A proline, set in a loop just past a lysine and an asparagine, marks the binding site on the YbjN domain-containing protein from Providencia. Around it lie strands bearing aromatic and charged side chains.

The target sequence is: MTSKIYTNENITISSLLDTYREASIDVFRASTDPDVTEMFAIKEFNVPVRVHLHANKEYITLVFIYETSTLINDEQKLRIINQINEECLLIRAYMNEDSAVLIQTDICLVGGIAESNIISTTNLFCMTISNIFNDERTGLLFA

The starting design, an 80-residue minibinder, is: SAMEKLKEILEEAKKEAEEKGGEISPDEGYIIFALEDLVDVEIEDEEIERLIELLENMEDEKYREKAVYLLVRLYMKYVR

Predicted complex (target, then binder):
């Protein structure tokens, strides 16, 4: 079983969409302007995620954005975010000016990466978010 | 009903997207994507009404951003 190798030289938004569709991941095409960062949405494990193919095609970024709970204060939110960063692999989490949490991962295409690595990273990302949401401690961030 | 209004908004957005050949903004595409899974779910009236308010004004970037935030919250609450 051979997985296609992507580089920043051969990837297109169309081929990336096909990669997700072939993996049975629900995909919604959002923008195809090649002179701007192209992005689309996916759902895996019922977690909605934005996928950004950057204009220079060196990176794919997966992004999950969620308005944090009004039941806890900013200090408590930041402690939970720190815990998320400490315990979870291959992600970074931070809070923006609107008190929304952003959870992101970046996939580098320079030097080549297998399609299967993109799919595995996507599944891990969505599953990680699902676990954060369901955990008694970190889930307080989303209540 | 509020759910009927939400379904009308979804169908209008899908028609506009089809008329533009799929050349719509990233936020608009995401909105359609999330709404398709929400329109048959029993959601609290207050949440639906807030979502409708944001979506009816989504030509304004601030409303569109907040609509996306609310859609993700509702999706994680009701669909997931």
């Amino acid at each position: 079983m051979t997985s296609k190798i992507y580089t920043n030289e051969n990837i297109t938004i169309s081929s990336l969409l096909d990669t997700y569709r072939e993996a049975s991941i629900d995909v919604f095409r959002a923008s195809t302007d090649p002179d701007v960062t192209e992005m689309f949405a996916i759902k895996e494990f019922n977690v909605p995620v934005r996928v950004h193919l950057h204009a220079n095609k060196e990176y794919i970024t997966l992004v999950f954005i969620y308005e944090t709970s009004t039941l806890i204060n900013d200090e408590q939110k930041l402690r939970i975010i720190n815990q998320i960063n400490e315990e979870c692999l291959l992600i970074r989490a931070y809070m923006n000016e609107d008190s929304a949490v952003l959870i992101q991962t970046d996939i580098c295409l320079v030097g080549g990466i297998a399609e299967s690595n993109i799919i595995s990273t996507t599944n891990l990302f969505c599953m990680t978010i699902s676990n954060i949401f369901n955990d008694e401690r970190t889930g307080l961030l989303f209540a | 009903s509020a759910m009927e209004k939400l379904k009308e908004i979804l169908e209008e957005a899908k028609k506009e997207a089809e008329e533009k050949g799929g050349e719509i903004s990233p936020d608009e595409g995401y909105i359609i994507f999330a709404l398709e899974d929400l329109v048959d779910v029993e959601i609290e009236d207050e949440e639906i009404e807030r979502l409708i308010e944001l979506l009816e004004n989504m030509e304004d970037e601030k409303y569109r951003e907040k609509a996306v935030y609310l859609l993700v919250r509702l999706y994680m609450k009701y669909v997931r």

Every structure and binding outcome here is a computational prediction, not a measurement. The binder meets the target mainly through its second and fourth helices. Each round alters the incumbent, the best design so far.

## Round 1: L71A+V72S

What happens to predicted affinity when L71A+V72S is introduced? It rises, and the variant becomes the incumbent.

In the binder's fourth helix, position 71 makes no lasting target contact as leucine or alanine. Val72 rests against target Phe64 and Tyr66, whereas Ser72 hydrogen-bonds to the backbone of target Ile65. Binder Arg50 and Tyr69 gain bonds to target Glu67, and binder Arg73 to the backbone of target Phe142, though binder Tyr75 loses target Asn46. A small hydroxyl may suit the exposed strand backbone, but neither substitution is tested alone.

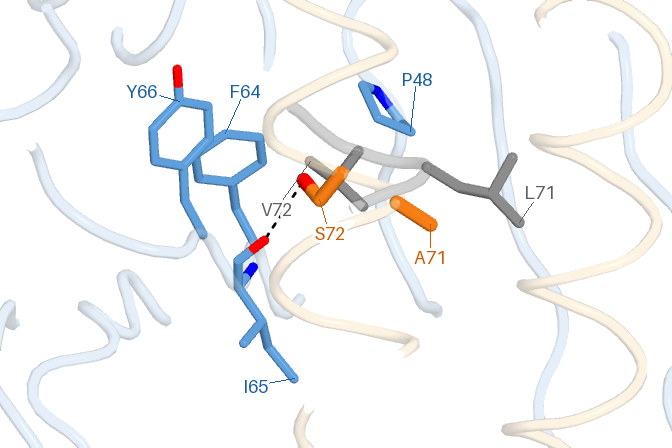
L71A+V72S near target Pro48, Phe64, Ile65 and Tyr66, with old side chains gray, new ones orange and target residues blue. Each close-up shows one of several predicted models, with close polar atoms joined by dashes; a bond that most other predictions lack is treated as absent in the text.

## Round 2: V68A

Is V68A predicted to help binding, hinder it, or neither? It is a serious hindrance.

Binder Val68, in the fourth helix, only grazes target Arg50, yet with alanine the complex cannot be modelled reliably. So faint a contact does not explain the loss.

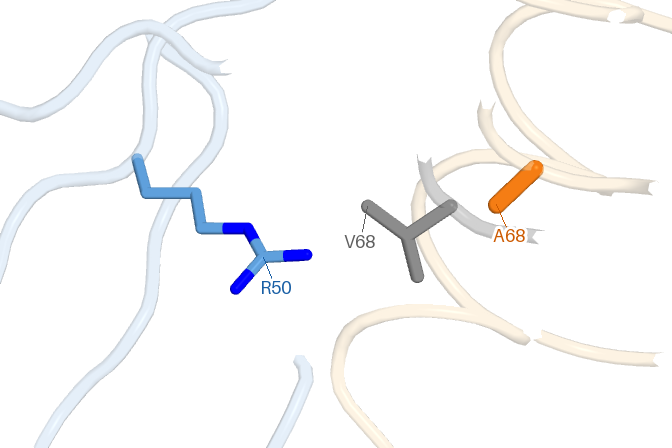
V68A beside target Arg50.

## Round 3: Y75E

Does Y75E retain, exceed or fall short of the incumbent's predicted binding? It falls far short.

Binder Tyr75, in the fourth helix, lies against target Lys43 and Pro48. Glutamate could in principle pair with the lysine, but no dependable complex emerges. A broad ring against the proline probably matters more here than opposite charge.

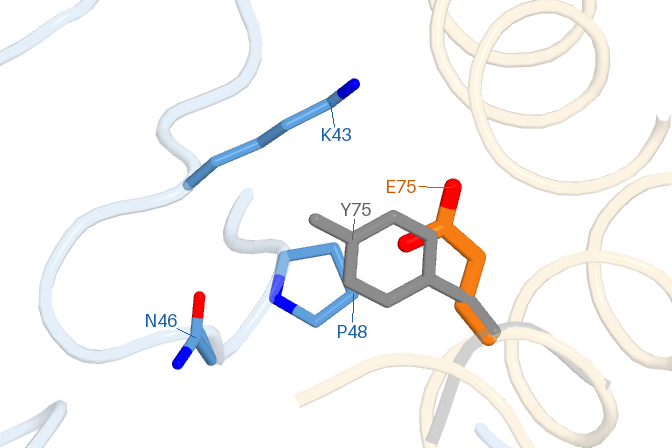
Y75E, laid onto the earlier pose, near target Lys43, Asn46 and Pro48.

## Round 4: M76W

Would M76W be expected to raise or lower binding? Lower it, and sharply.

Binder Met76 reaches from the fourth helix into a hydrophobic patch of target Val47, Pro48, Phe64, Tyr66 and Phe133. Tryptophan leaves the binder's placement uncertain. Methionine can bend to fit among these residues, while a rigid double ring is probably too bulky.

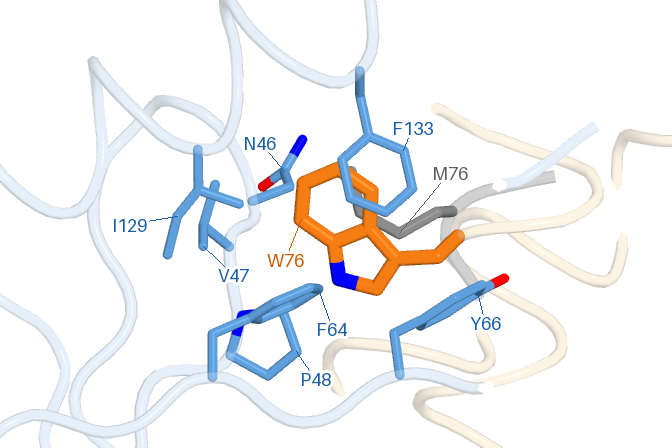
M76W among target Val47, Pro48, Phe64, Tyr66 and Phe133.

## Round 5: D27E+R80N

Is complex formation predicted to be favored or disfavored by D27E+R80N? Strongly disfavored.

Binder Asp27, in the second helix, forms a salt bridge with target Arg50. The binder's terminal Arg80 leans on target Asn46 and Ser130 and hydrogen-bonds to Ser130 and Asn134. The variant has no trustworthy pose. Glutamate keeps the charge but lengthens the side chain, and asparagine lacks arginine's reach, so either could be responsible.

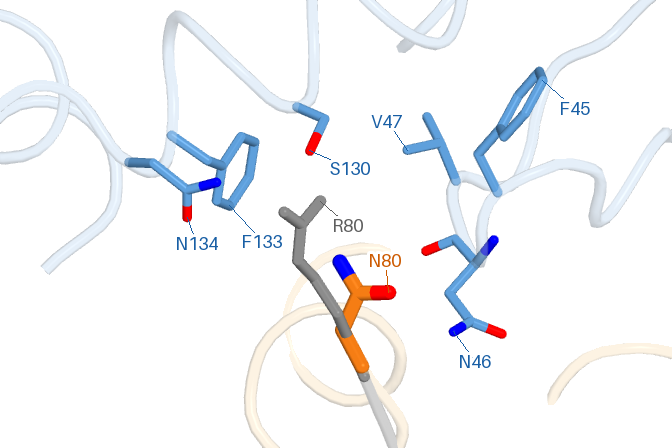
R80N, laid onto the earlier pose, near target Asn46, Ser130 and Asn134.

## Round 6: P26N

Does P26N strengthen predicted binding? No, it stays about the same, and the incumbent stands.

Early in the second helix, binder Pro26 sits against target Met39. Asparagine merely brushes target Thr37, Met39, Phe40 and Arg50. Meanwhile binder Phe33, Ser72 and Tyr75 gain packing on target Val27, Tyr66 and Asn46, respectively, which may offset the loosened contact.

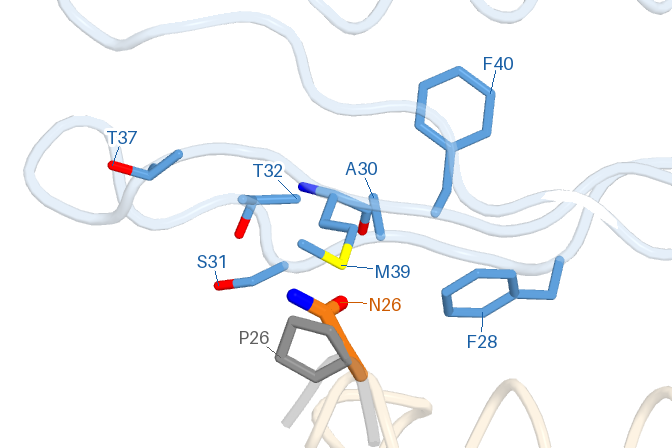
P26N near target Thr37, Met39 and Phe40.

## Round 7: Y75W

What happens to predicted affinity with Y75W? It rises, and the substitution is carried forward.

Binder Trp75 keeps tyrosine's contacts with target Lys43 and Pro48 and adds Asn46. The wider ring plausibly covers more of this loop, since proline and the carbon chain of lysine both pack well against aromatic faces.

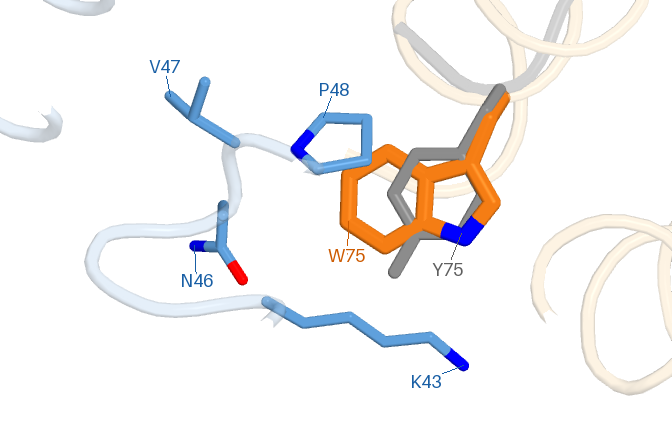
Y75W beside target Lys43, Asn46 and Pro48.

## Round 8: G29E

For predicted binding, is G29E a help, a hindrance or neither? A major hindrance.

Binder Gly29, in the second helix, lightly touches target Phe28 and Ala30. With glutamate, no convincing binding mode appears. Glycine may allow a close approach that leaves no room for a long, charged side chain.

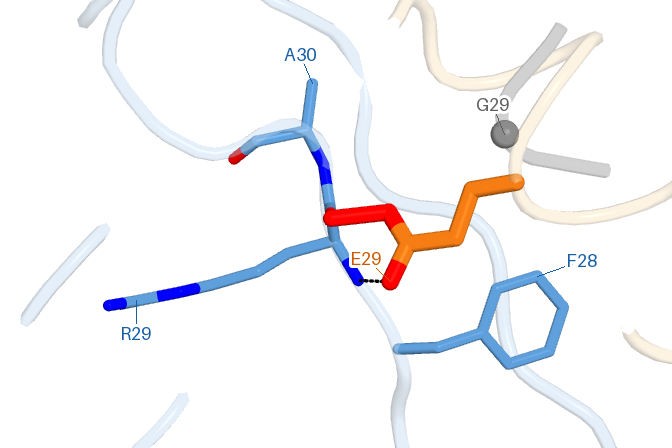
G29E near target Phe28, Arg29 and Ala30.

## Round 9: P26D

Does P26D retain, exceed or fall short of the incumbent's modelled binding? It roughly retains it, and is not adopted.

Binder Pro26 here contacts target Ser31 and Met39. Aspartate only skims target Glu38 and Arg50, while binder Ile32 gains packing on target Phe28. With asparagine also tolerated, the proline's contacts appear dispensable.

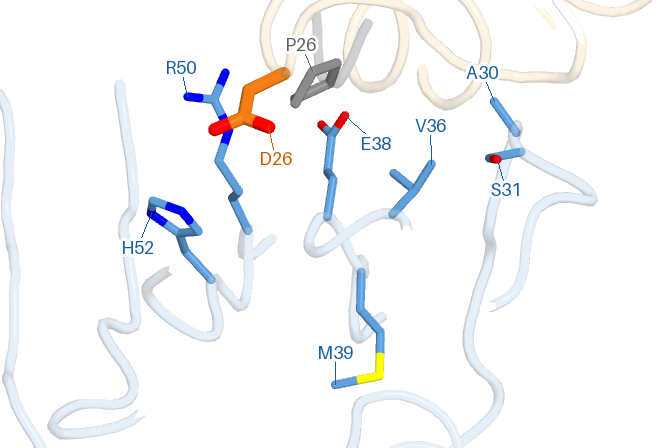
P26D near target Ser31, Glu38, Met39 and Arg50.

## Round 10: W75V

Would W75V be expected to raise or lower binding? Lower it, by a wide margin.

Binder Trp75 spans target Lys43, Asn46 and Pro48, and valine yields no reliable complex. Hydrophobicity alone seems insufficient, as a short, branched side chain is unlikely to cover this loop.

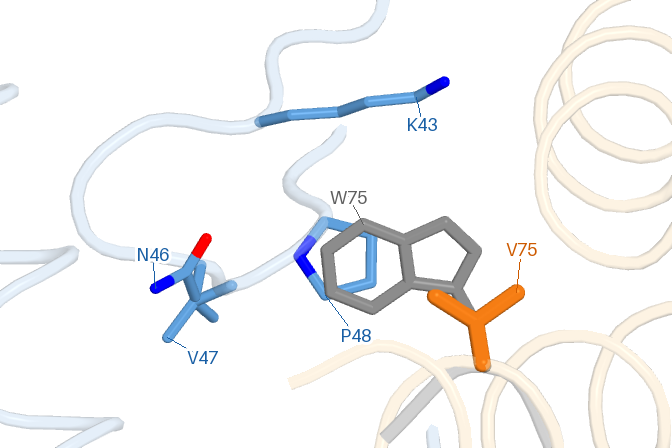
W75V, laid onto the earlier pose, near target Lys43, Asn46 and Pro48.

## Round 11: R73F

Does R73F favor or disfavor the predicted complex? It strongly disfavors it.

Binder Arg73, in the fourth helix, packs against target Tyr66 and Glu67, forms a salt bridge with Glu67, and hydrogen-bonds to the backbones of target Glu67, Phe142 and Ala143. Phenylalanine leaves the pose unresolved. Its ring could pack against the tyrosine, but offers neither charge nor hydrogen-bond donors.

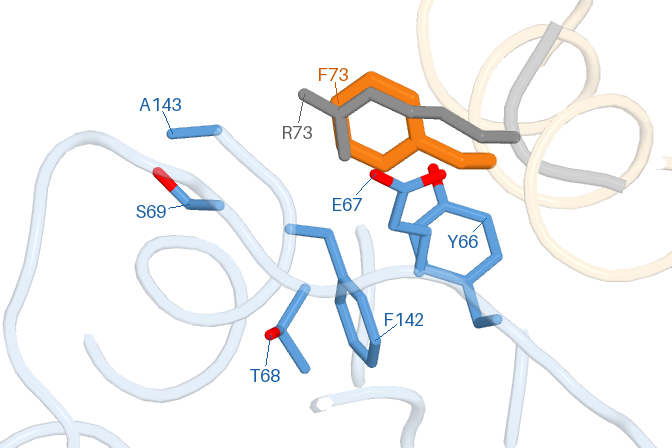
R73F near target Tyr66, Glu67, Phe142 and Ala143.

## Round 12: D27M

Does D27M strengthen predicted binding? No, it becomes much weaker.

Neutral methionine cannot reproduce the salt bridge from binder Asp27 to target Arg50, and the binder finds no settled position. This suggests the charge pair matters. Round 5 leaves open whether glutamate alone could supply it.

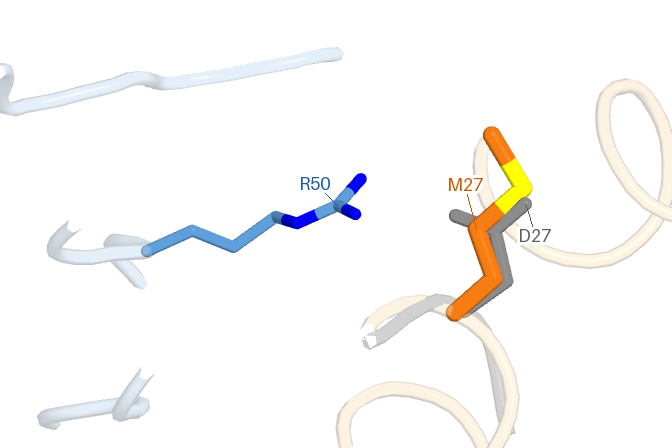
D27M, laid onto the earlier pose, beside target Arg50.

## Round 13: K66R+R73Y

What happens to predicted affinity with K66R+R73Y? It falls steeply.

Binder Lys66, in the fourth helix, has only marginal contact with target Asp98, and arginine preserves its charge. Tyrosine at binder position 73 can donate a hydrogen bond but cannot form the salt bridge to target Glu67. No credible pose results. Round 11 makes R73Y the likelier cause, though this pair cannot establish that.

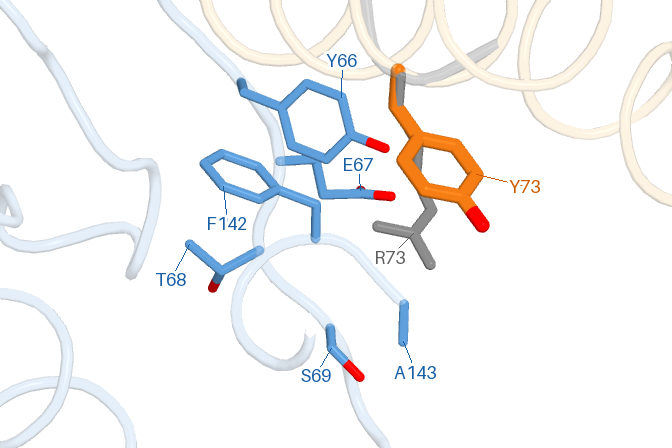
R73Y, laid onto the earlier pose, near target Tyr66, Glu67, Phe142 and Ala143.

## Round 14: R73V

Is R73V expected to help binding, hinder it, or neither? It hinders it badly.

Valine lacks the length and polar tip with which binder Arg73 reaches target Glu67, Phe142 and Ala143, and the modelled complex is unreliable. Since small and large hydrophobic residues both fare poorly, the lost polar bonds are a likelier explanation than crowding.

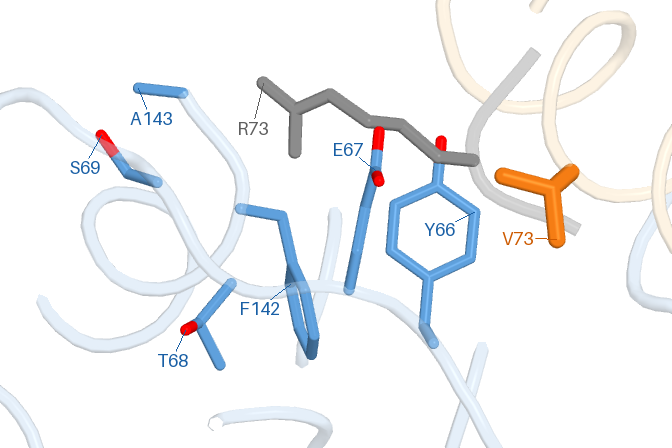
R73V near target Tyr66, Glu67, Phe142 and Ala143.

## Round 15: R50Y+R73I

Does R50Y+R73I retain, exceed or fall short of the incumbent's computed binding? It falls well short.

The binder's own Arg50, in its third helix, joins binder Arg73 in forming salt bridges to target Glu67. The variant removes both positive charges and has no well-defined pose. The acid presumably loses its partners, but the cost of R50Y cannot be separated out.

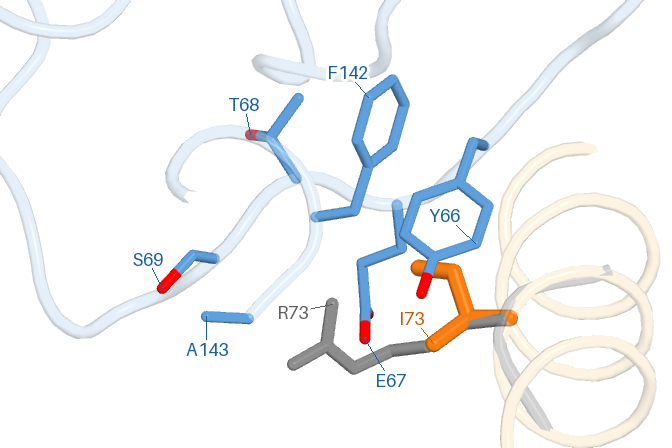
R73I, laid onto the earlier pose, near target Tyr66, Glu67, Phe142 and Ala143.

## Round 16: E23Y+R73E

Would E23Y+R73E be expected to raise or lower binding? Lower it greatly.

Binder Glu23, in a loop, only grazes target Thr32. At binder position 73, glutamate replaces the positive partner of target Glu67 with a like charge. The binder cannot be placed with confidence. Losing arginine's bonds, perhaps with added repulsion, could account for this, although E23Y may contribute.

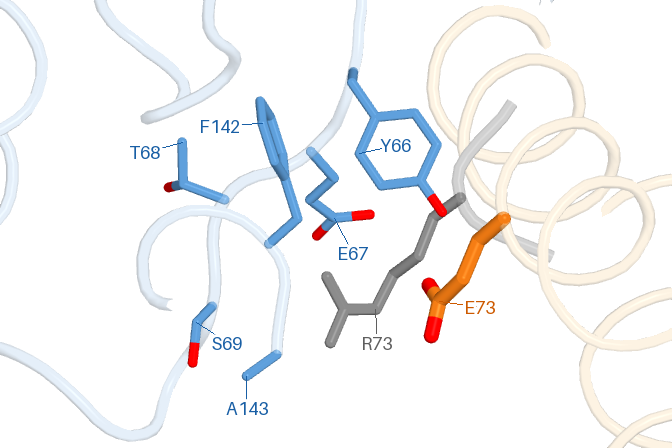
R73E near target Tyr66, Glu67, Phe142 and Ala143.

## Round 17: A34L

Is the predicted complex favored or disfavored by A34L? Strongly favored, and the variant becomes the incumbent.

Binder Ala34, in the second helix, has no consistent target contact, whereas leucine reaches target Pro48. Binder Tyr30 also gains a hydrogen bond to that proline's backbone and packing against target Val49. Leucine suits a helix and probably fills a gap beside the proline, seating its neighbor more snugly.

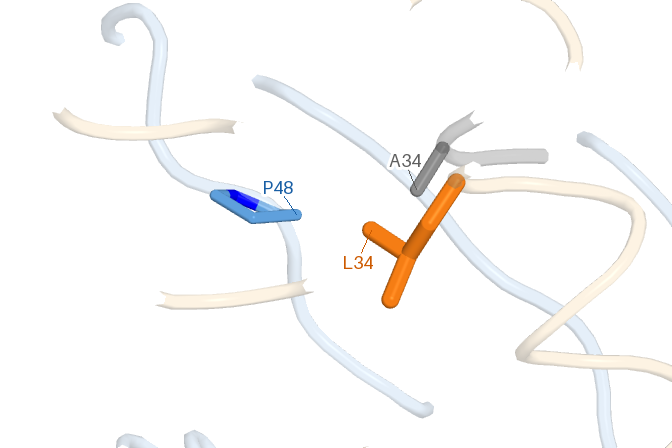
A34L beside target Pro48.

## Round 18: W75Q

Does W75Q strengthen predicted binding? No, it becomes far weaker.

Binder Gln75 keeps contact with target Pro48 but gives up Lys43 and Asn46. Binder Arg80 also loses its packing on Asn46 and its hydrogen bonds to the backbones of target Phe45 and Asn46. New packing of binder Phe33 on target Ile42 does not compensate. The large ring may therefore help hold the binder's tail against this loop.

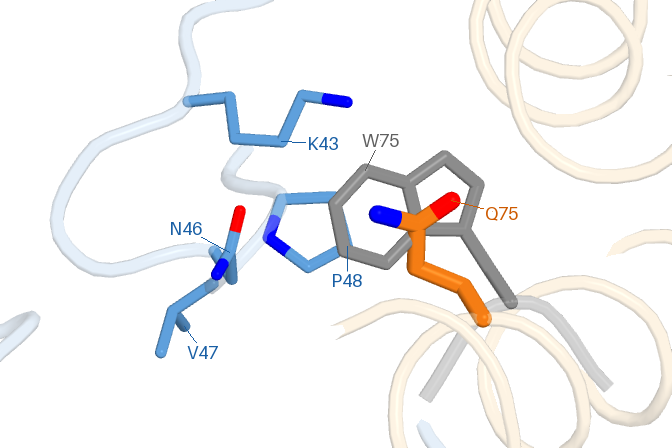
W75Q near target Lys43, Asn46 and Pro48.

## What the target wants

The best design comes from round 17 and carries A34L+L71A+V72S+Y75W. It is predicted to bind far better than the start, with a confidently modelled interface.

Its sequence is: SAMEKLKEILEEAKKEAEEKGGEISPDEGYIIFLLEDLVDVEIEDEEIERLIELLENMEDEKYREKAVYLASRLWMKYVR

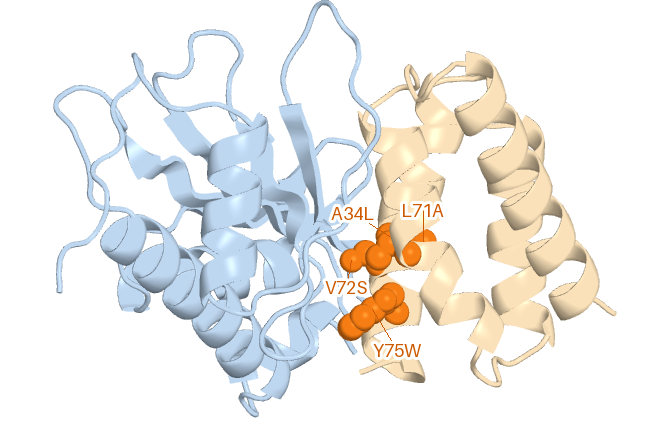
The whole final complex, with the target pale blue, the binder pale orange and side chains that differ from the start as orange spheres.

The predictions favor surrounding target Pro48 with hydrophobic side chains: leucine at binder position 34, a broad aromatic at 75, preferably tryptophan, and flexible methionine at 76. Binder Tyr30 and Phe33 complete this cluster, though neither is varied.

Around that core, they favor arginine at binder position 73 for target Glu67 and the nearby backbone, and aspartate at 27 for target Arg50. Binder Ser72, Arg50 and Arg80 add polar bonds, but are only tested in paired substitutions. Binder position 26 tolerates asparagine or aspartate without gain.

The predictions argue against replacing binder Arg73, putting methionine at 27, removing the ring at 75 or enlarging Met76 to tryptophan. They also favor keeping binder Gly29 and Val68, where faint contacts prove a poor guide to what can safely change.